Designing a nanobody against a SnoaL-like domain-containing protein

The target is a SnoaL-like domain-containing protein: MAEHNKIILEKANAAVTAGDYEAFLSFCTENTRWVFVGDRILQGKDAVREYMSVTYLEPPKFRVEHFIAEGDFVTAIGSISMKDADGEMKAYAYCDVWRFQEGKMAELKAFVIEVDAMS

The starting nanobody, numbered sequentially along its chain, is: QWQLVESGGGLVQAGGSLRLSCTASGFTFSKYLMAWYRQTAGNEREWVAFIRNDGYILYAKSVKGRFTISRDNAKNTVYLQMNSLKPEDTAVYYCATRKAGSILKPKIHWGQGTPVTVSS

Backbone model:
């Protein structure tokens, strides 16, 4: 169960890295709910689709440092780098807590902090 | 000094068409994402469509196939062609611009809105 959900998250992340955001959304429940702690809430696939389209000017580069799986939850800790609107590479540290429902990503609680990129 | 001014709203019969325009000033228009949002009474604003400065376009599911967003960078203007209008499209329509490429919420700059009423 927990190991299966970890594999699903890895496949979903690979879809984002490939720029196939519809494939990523196929791993989410229809009413998926994303909470960016301290920032905003995205409710449903349409909100997530809009978010990814305005945020990811190019596919982001993920590096997962740790996966922690227990029950219906998978937590991923790592870093993201991506190009901003000015063409500069930006780096973020993240902790994503995913709750799975019947093998689909139902909820995200994300803790995301912008960090300095190495020159 | 950022200014977004919408026009083209009004009253139209169901099945009809309207074309909204939004003229921008105070920033380098060609470098920003432009978007349309709409708001019905008692609800939060919802996105309708956006167009990135590189030409990428996305529509909300409820309007895909009926609405067309476009931009003219020479005129600092974004358009929303609304066809096959339904009563549920009745809303105040807002032009917006925002920075793309940020995981954390960017500041959104809003126009004053243009009302659209679709009668049955």
């Amino acid at each position: 169960m927990a190991e299966h959900n970890k594999i699903i998250l890895e496949k979903a992340n690979a879809a984002v890295t490939a720029g196939d955001y519809e494939a990523f959304l196929s791993f989410c429940t229809e009413n998926t709910r994303w909470v960016f702690v301290g920032d905003r809430i995205l409710q449903g696939k349409d909100a997530v689709r809009e978010y990814m389209s305005v945020t990811y000017l190019e596919p982001p580069k993920f590096r997962v440092e740790h996966f922690i799986a227990e029950g219906d939850f998978v937590t991923a800790i790592g870093s993201i780098s991506m190009k901003d609107a000015d063409g500069e590479m930006k780096a973020y540290a993240y902790c994503d807590v995913w709750r799975f429902q019947e093998g689909k990503m139902a909820e995200l609680k994300a803790f995301v902090i912008e960090v300095d990129a190495m020159s | 000094q950022w200014q977004l001014v919408e026009s083209g709203g009004g009253l139209v019969q169901a099945g009809g068409s309207l074309r909204l325009s939004c003229t921008a000033s105070g920033f380098t228009f060609s470098k920003y994402l432009m978007a349309w949002y709409r708001q019905t009474a008692g609800n939060e604003r919802e996105w309708v469509a956006f167009i990135r400065n590189d030409g990428y376009i996305l529509y909300a599911k409820s309007v895909k196939g009926r609405f067309t967003i476009s931009r003219d960078n020479a005129k600092n203007t974004v358009y929303l062609q609304m066809n096959s209008l339904k009563p549920e499209d009745t809303a105040v329509y807002y032009c917006a611009t925002r920075k793309a490429g940020s995981i954390l919420k960017p500041k959104i700059h809003w126009g004053q809105g243009t009302p659209v009423t679709v009668s049955s």

All structures here are modeled, so every effect on binding is a prediction, not a measurement.

The starting binder finds no reliable position on the target. How does R98K, in its CDR3 loop, fare by comparison? It is predicted to fare far better and becomes the parent sequence. Lys98 forms a salt bridge with target Glu50 and rests against Val54. Both side chains are positive, so lysine's slimmer tip may simply fit this helix better.

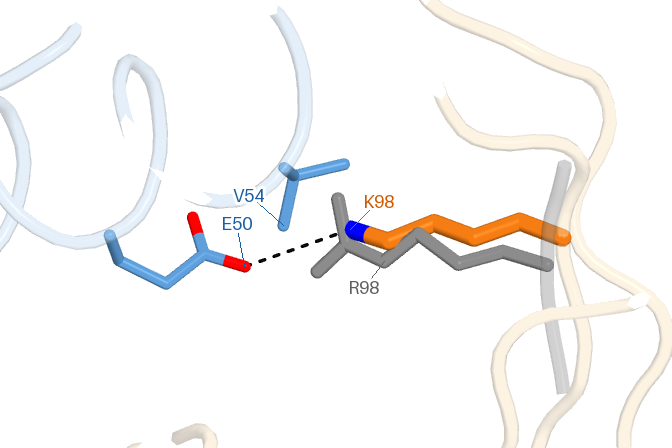
R98K is shown with target Glu50 and Val54, the old side chain in gray, the new in orange and target residues in blue. Here and below, any dashes link polar atoms that lie close in one sampled model; the text counts only contacts that most of the models share.

Binder Ala100 lies against target Val54, and binder Gly101 hydrogen-bonds to it, backbone to backbone. Do A100W and G101L enhance binding? No, predicted binding is greatly diminished. No convincing complex emerges, perhaps because larger side chains prevent this close approach.

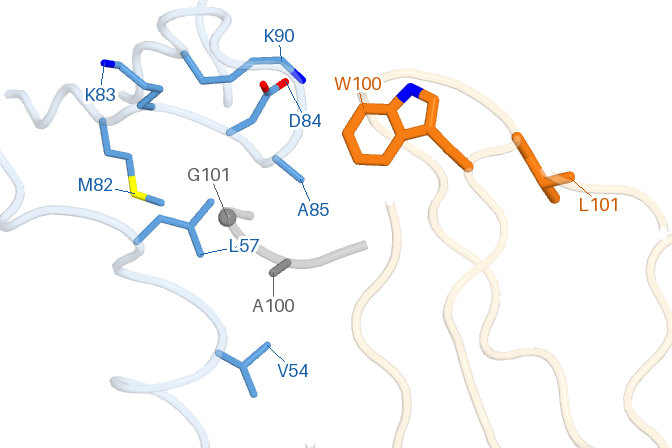
A100W and G101L are overlaid on the parent's pose near target Val54, Leu57 and Met82.

Binder Arg52 hydrogen-bonds to the backbone of target Ser53, while binder Ile103 nestles among target Ile80, Met82 and Tyr92. Would you expect R52N with I103M to help? No, they should severely hinder engagement. The binder's placement becomes uncertain. Asparagine may lack reach and methionine may fit poorly, but their effects cannot be separated.

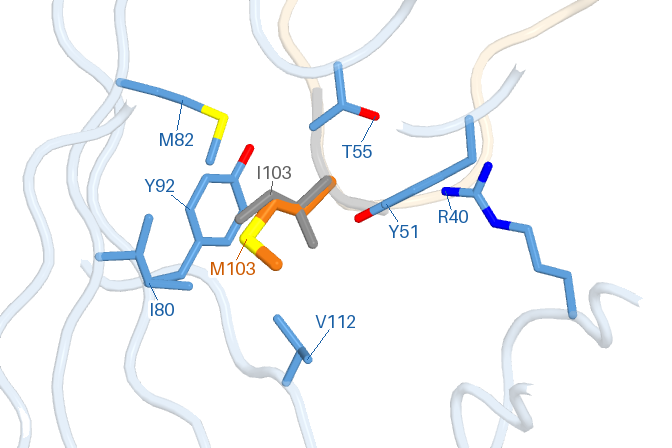
I103M is shown among target Ile80, Met82 and Tyr92.

In CDR2, Phe50 touches target Glu50, Ser53 and Val54, and binder Leu58 touches target Arg49. What is the effect of F50L with L58Y? Positive, in the prediction, and both join the parent sequence. Both new residues meet target Ser53. In the framework, Tyr37 gains a hydrogen bond to target Glu50, and Trp47 reaches target Asp46. The smaller leucine may let the framework settle closer, though neither replacement is tested alone.

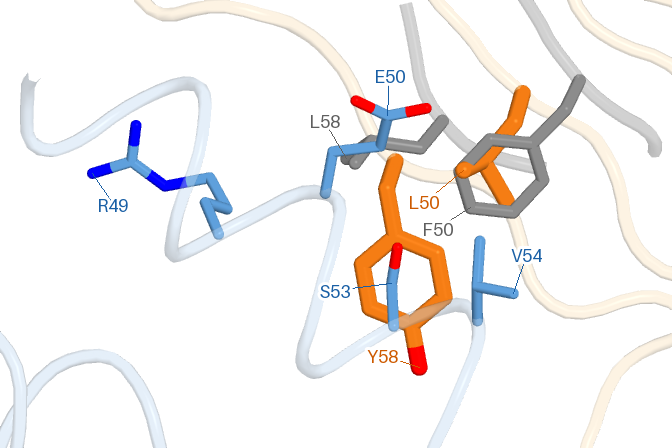
F50L and L58Y appear beside target Arg49, Glu50, Ser53 and Val54.

Tyr59, in CDR2, only grazes target Arg49. How does Y59R fare against the parent sequence? It is predicted to fare worse. Arg59 also grazes that residue, and binder Leu50 and Arg52 lose contacts with target Ser53. Repulsion between the positive side chains may contribute.

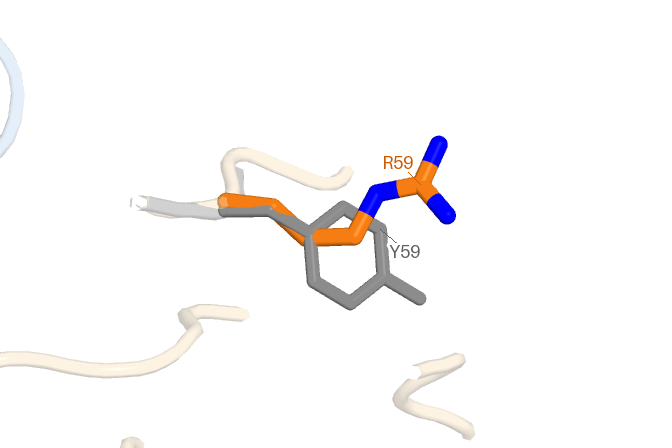
Y59R is shown with no target residue near enough to draw.

In CDR3, the backbone of Ser102 hydrogen-bonds to target Thr55, and Leu104 leans on target Asp39. Is binding enhanced by S102G with L104I? No, predicted binding is essentially unaltered, and the parent sequence stays. Both new residues merely brush the target, suggesting that neither original side chain is essential.

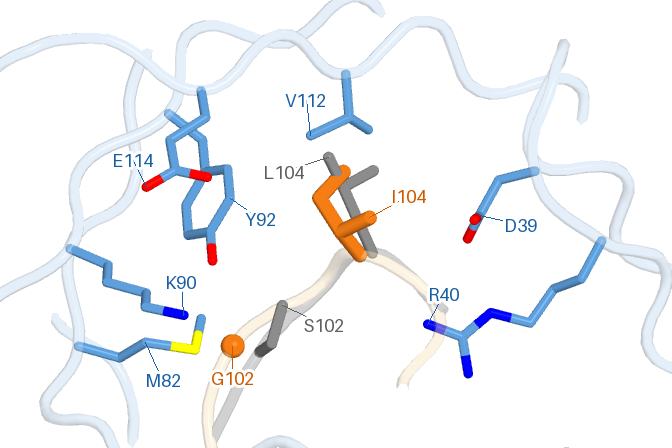
S102G and L104I appear near target Asp39, Arg40, Met82 and Tyr92.

Binder Tyr58 sits against target Ser53, and Ser102 retains its bond to target Thr55. Should Y58L with S102D help? No, they are expected to hinder engagement. Leu58 returns to target Arg49, while Asp102 gains a salt bridge with target Lys90 and a hydrogen bond to target Tyr92. Repulsion from nearby target Glu114, or the loss of the binder's tyrosine, may outweigh those gains.

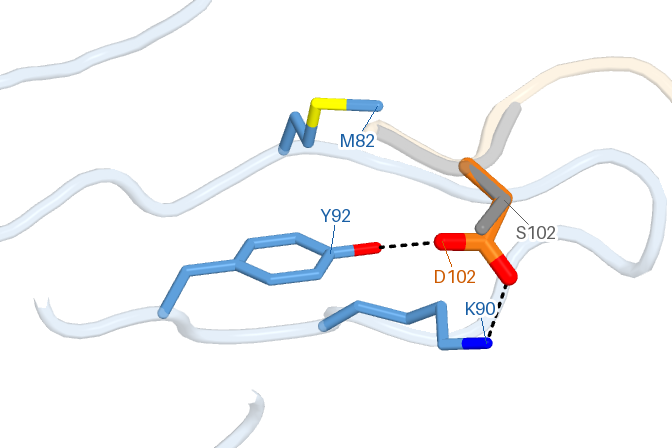
S102D is shown with target Met82, Lys90 and Tyr92.

Binder Gly101 and Ser102 hold target Val54 and Thr55 through backbone hydrogen bonds. What is the effect of G101M with S102L? Strongly negative, as modeled. The candidate has no dependable binding position, plausibly because the added bulk crowds this stretch of CDR3.

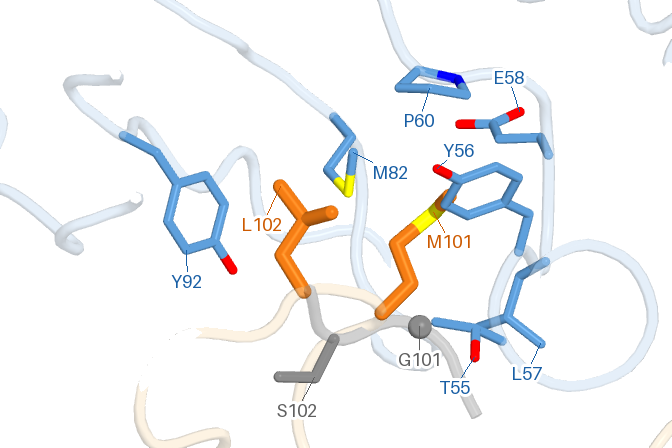
G101M and S102L appear near target Thr55, Leu57 and Met82.

Lys99, in CDR3, touches target Ala85 and forms a salt bridge with target Asp86. How does K99I fare? Far worse, by prediction, with no trustworthy complex. Isoleucine cannot form that bridge, but its branched, hydrophobic side chain may also be a poor fit for the loop.

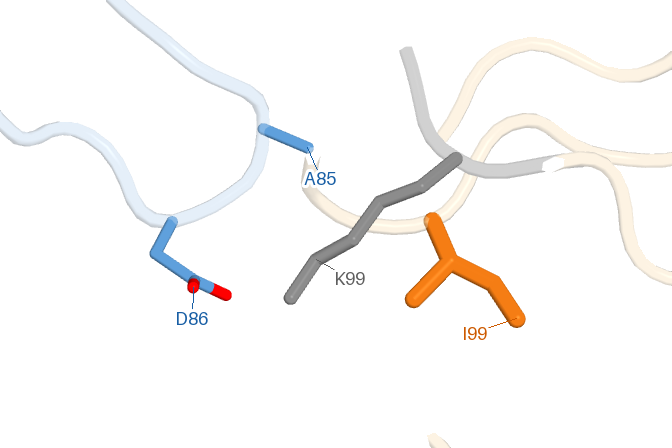
K99I is shown beside target Ala85 and Asp86.

Binder Gly101 pairs its backbone with that of target Val54. Does G101Y alone enhance binding? No, computed binding is greatly diminished, and the binder has no clear placement. This single replacement suggests that the site needs glycine's small size or backbone freedom.

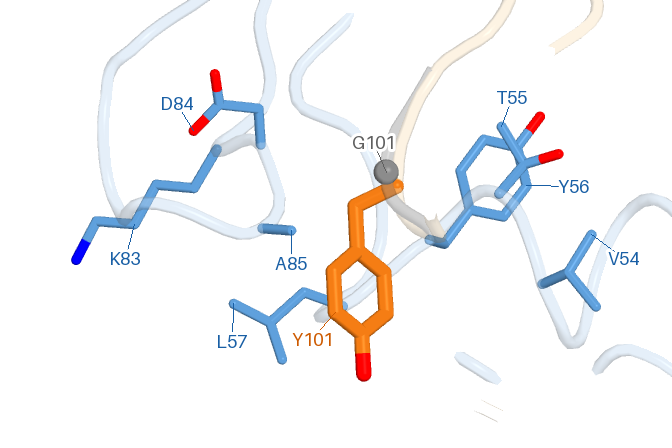
G101Y appears among target Val54, Thr55, Lys83 and Ala85.

Binder Leu50 contacts target Ser53, and binder Ser102 bonds to target Thr55. Would you expect L50Y with S102V to help? No, they should hinder engagement considerably. Tyr50 packs against target Glu50 as binder Tyr37 stops doing so, and Val102 only skims target Thr55. The ring may displace the framework, or valine may distort CDR3.

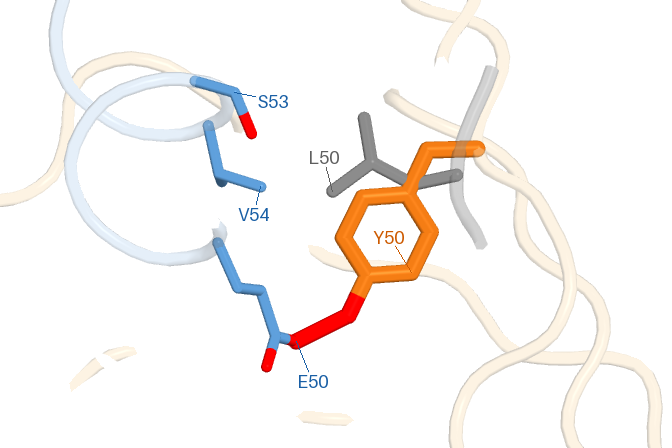
L50Y is shown with target Glu50, Ser53 and Val54.

Binder Pro106 lightly touches target Arg40, while Gly101 bonds to target Val54. What is the effect of G101M with P106Y? Sharply negative, in the model, with no credible docking. Losing glycine is again a likely cause, although removing proline could also reshape the loop.

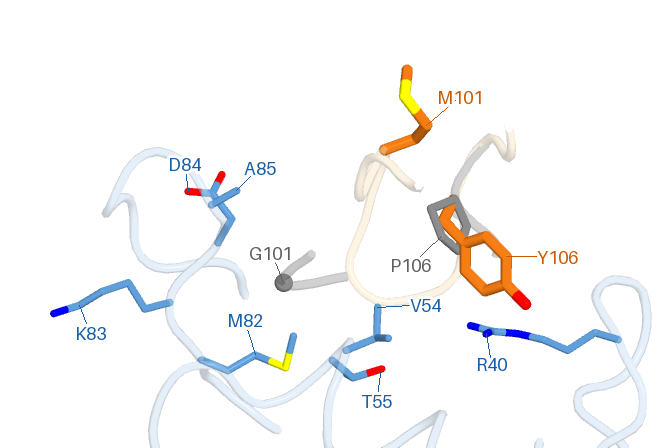
G101M and P106Y are overlaid on the parent's pose near target Arg40, Val54 and Met82.

Given the bond from binder Ser102 to target Thr55, how does S102G fare alone? It is predicted to fare about equally and is not kept. Gly102 makes only faint contacts, while binder Ala100 gains a backbone hydrogen bond with target Ala85, which may compensate.

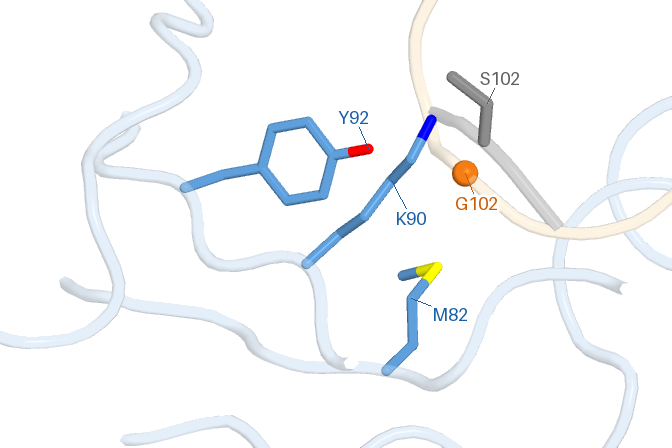
S102G appears near target Met82, Lys90 and Tyr92.

Tyr56, in CDR2, has no lasting target contact, while binder Lys99 engages target Ala85 and Asp86. Is binding enhanced by Y56K with K99E? Yes, predicted binding is enhanced, and both enter the parent sequence. The salt bridge disappears, and Lys56 and Glu99 only graze target Leu57 and Val54, respectively. These contacts do not explain the gain, and neither replacement can claim it alone. The bridge does appear dispensable, so the trouble with K99I may lie in isoleucine itself.

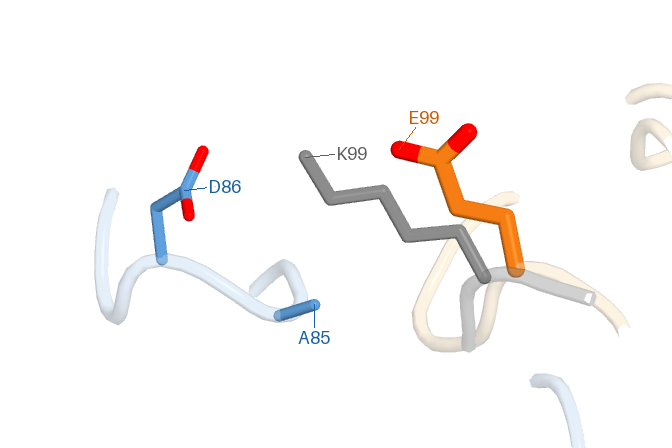
K99E is shown beside target Ala85 and Asp86.

The backbones of binder Leu104 and Lys105 now hydrogen-bond to target Arg40 and Asp39, respectively. Should L104P with K105Y help? No, they are expected to hinder engagement badly, leaving no well-defined complex. Proline restricts the backbone and lacks an amide hydrogen, so it may break this pairing, though tyrosine could contribute.

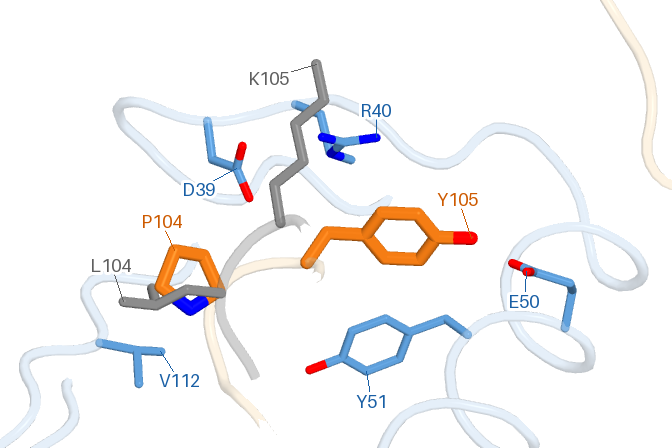
L104P and K105Y appear near target Asp39, Arg40 and Tyr51.

Binder Tyr58 rests on target Ser53, and Gly101 bonds to target Val54. What is the effect of Y58T with G101Q? Strongly negative, by prediction. Thr58 hydrogen-bonds to target Ser53 and Gln101 touches target Ala85, but the loop's backbone bonds to target Val54 and Thr55 vanish. Glutamine probably pushes CDR3 out of place, although the threonine's share is unknown.

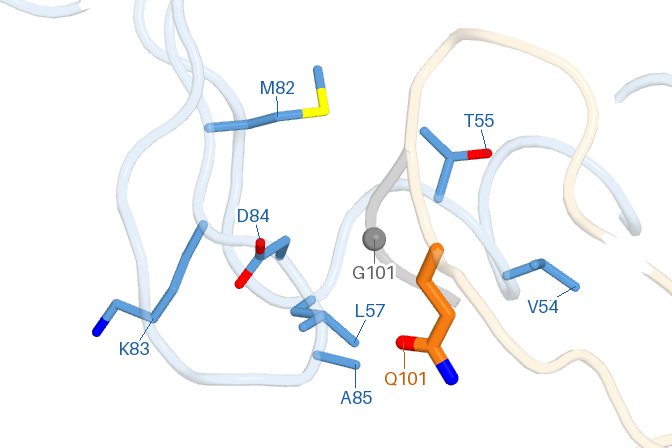
G101Q is shown among target Val54, Thr55 and Ala85.

The best design carries F50L, Y56K, L58Y, R98K and K99E, and is predicted to bind far better than the start, with a confidently modeled interface: QWQLVESGGGLVQAGGSLRLSCTASGFTFSKYLMAWYRQTAGNEREWVALIRNDGKIYYAKSVKGRFTISRDNAKNTVYLQMNSLKPEDTAVYYCATKEAGSILKPKIHWGQGTPVTVSS

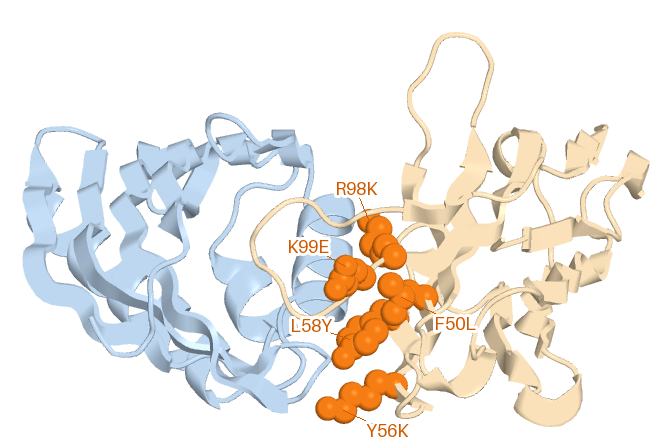
The final complex shows the target in pale blue, the binder in pale orange and the changed side chains as orange spheres.

The predictions favor a binder that grips the target helix around Glu50 and Val54. Binder Lys98 supplies the salt bridge and Tyr37 a hydrogen bond to target Glu50, while the binder's nonpolar Leu33 and Ala100 cover target Val54 and its Trp47 lies along the helix. Leucine at binder position 50 and tyrosine at 58 are favored as a pair, as are lysine at 56 and glutamate at 99. The binder's long Arg52 reaches the target backbone at Ser53, Tyr56 and Leu57.

They also favor a CDR3 whose backbone lies close to the target, with glycine at 101, serine or glycine at 102, and positions 104 and 105 free to bond with target Arg40 and Asp39. Binder Ile103 fills the hydrophobic patch of target Phe36, Ile80, Met82, Tyr92 and Val112. The models argue against any larger residue at binder position 101, isoleucine at 99 and arginine at 59, and, less cleanly, against bulk at 102 or proline at 104.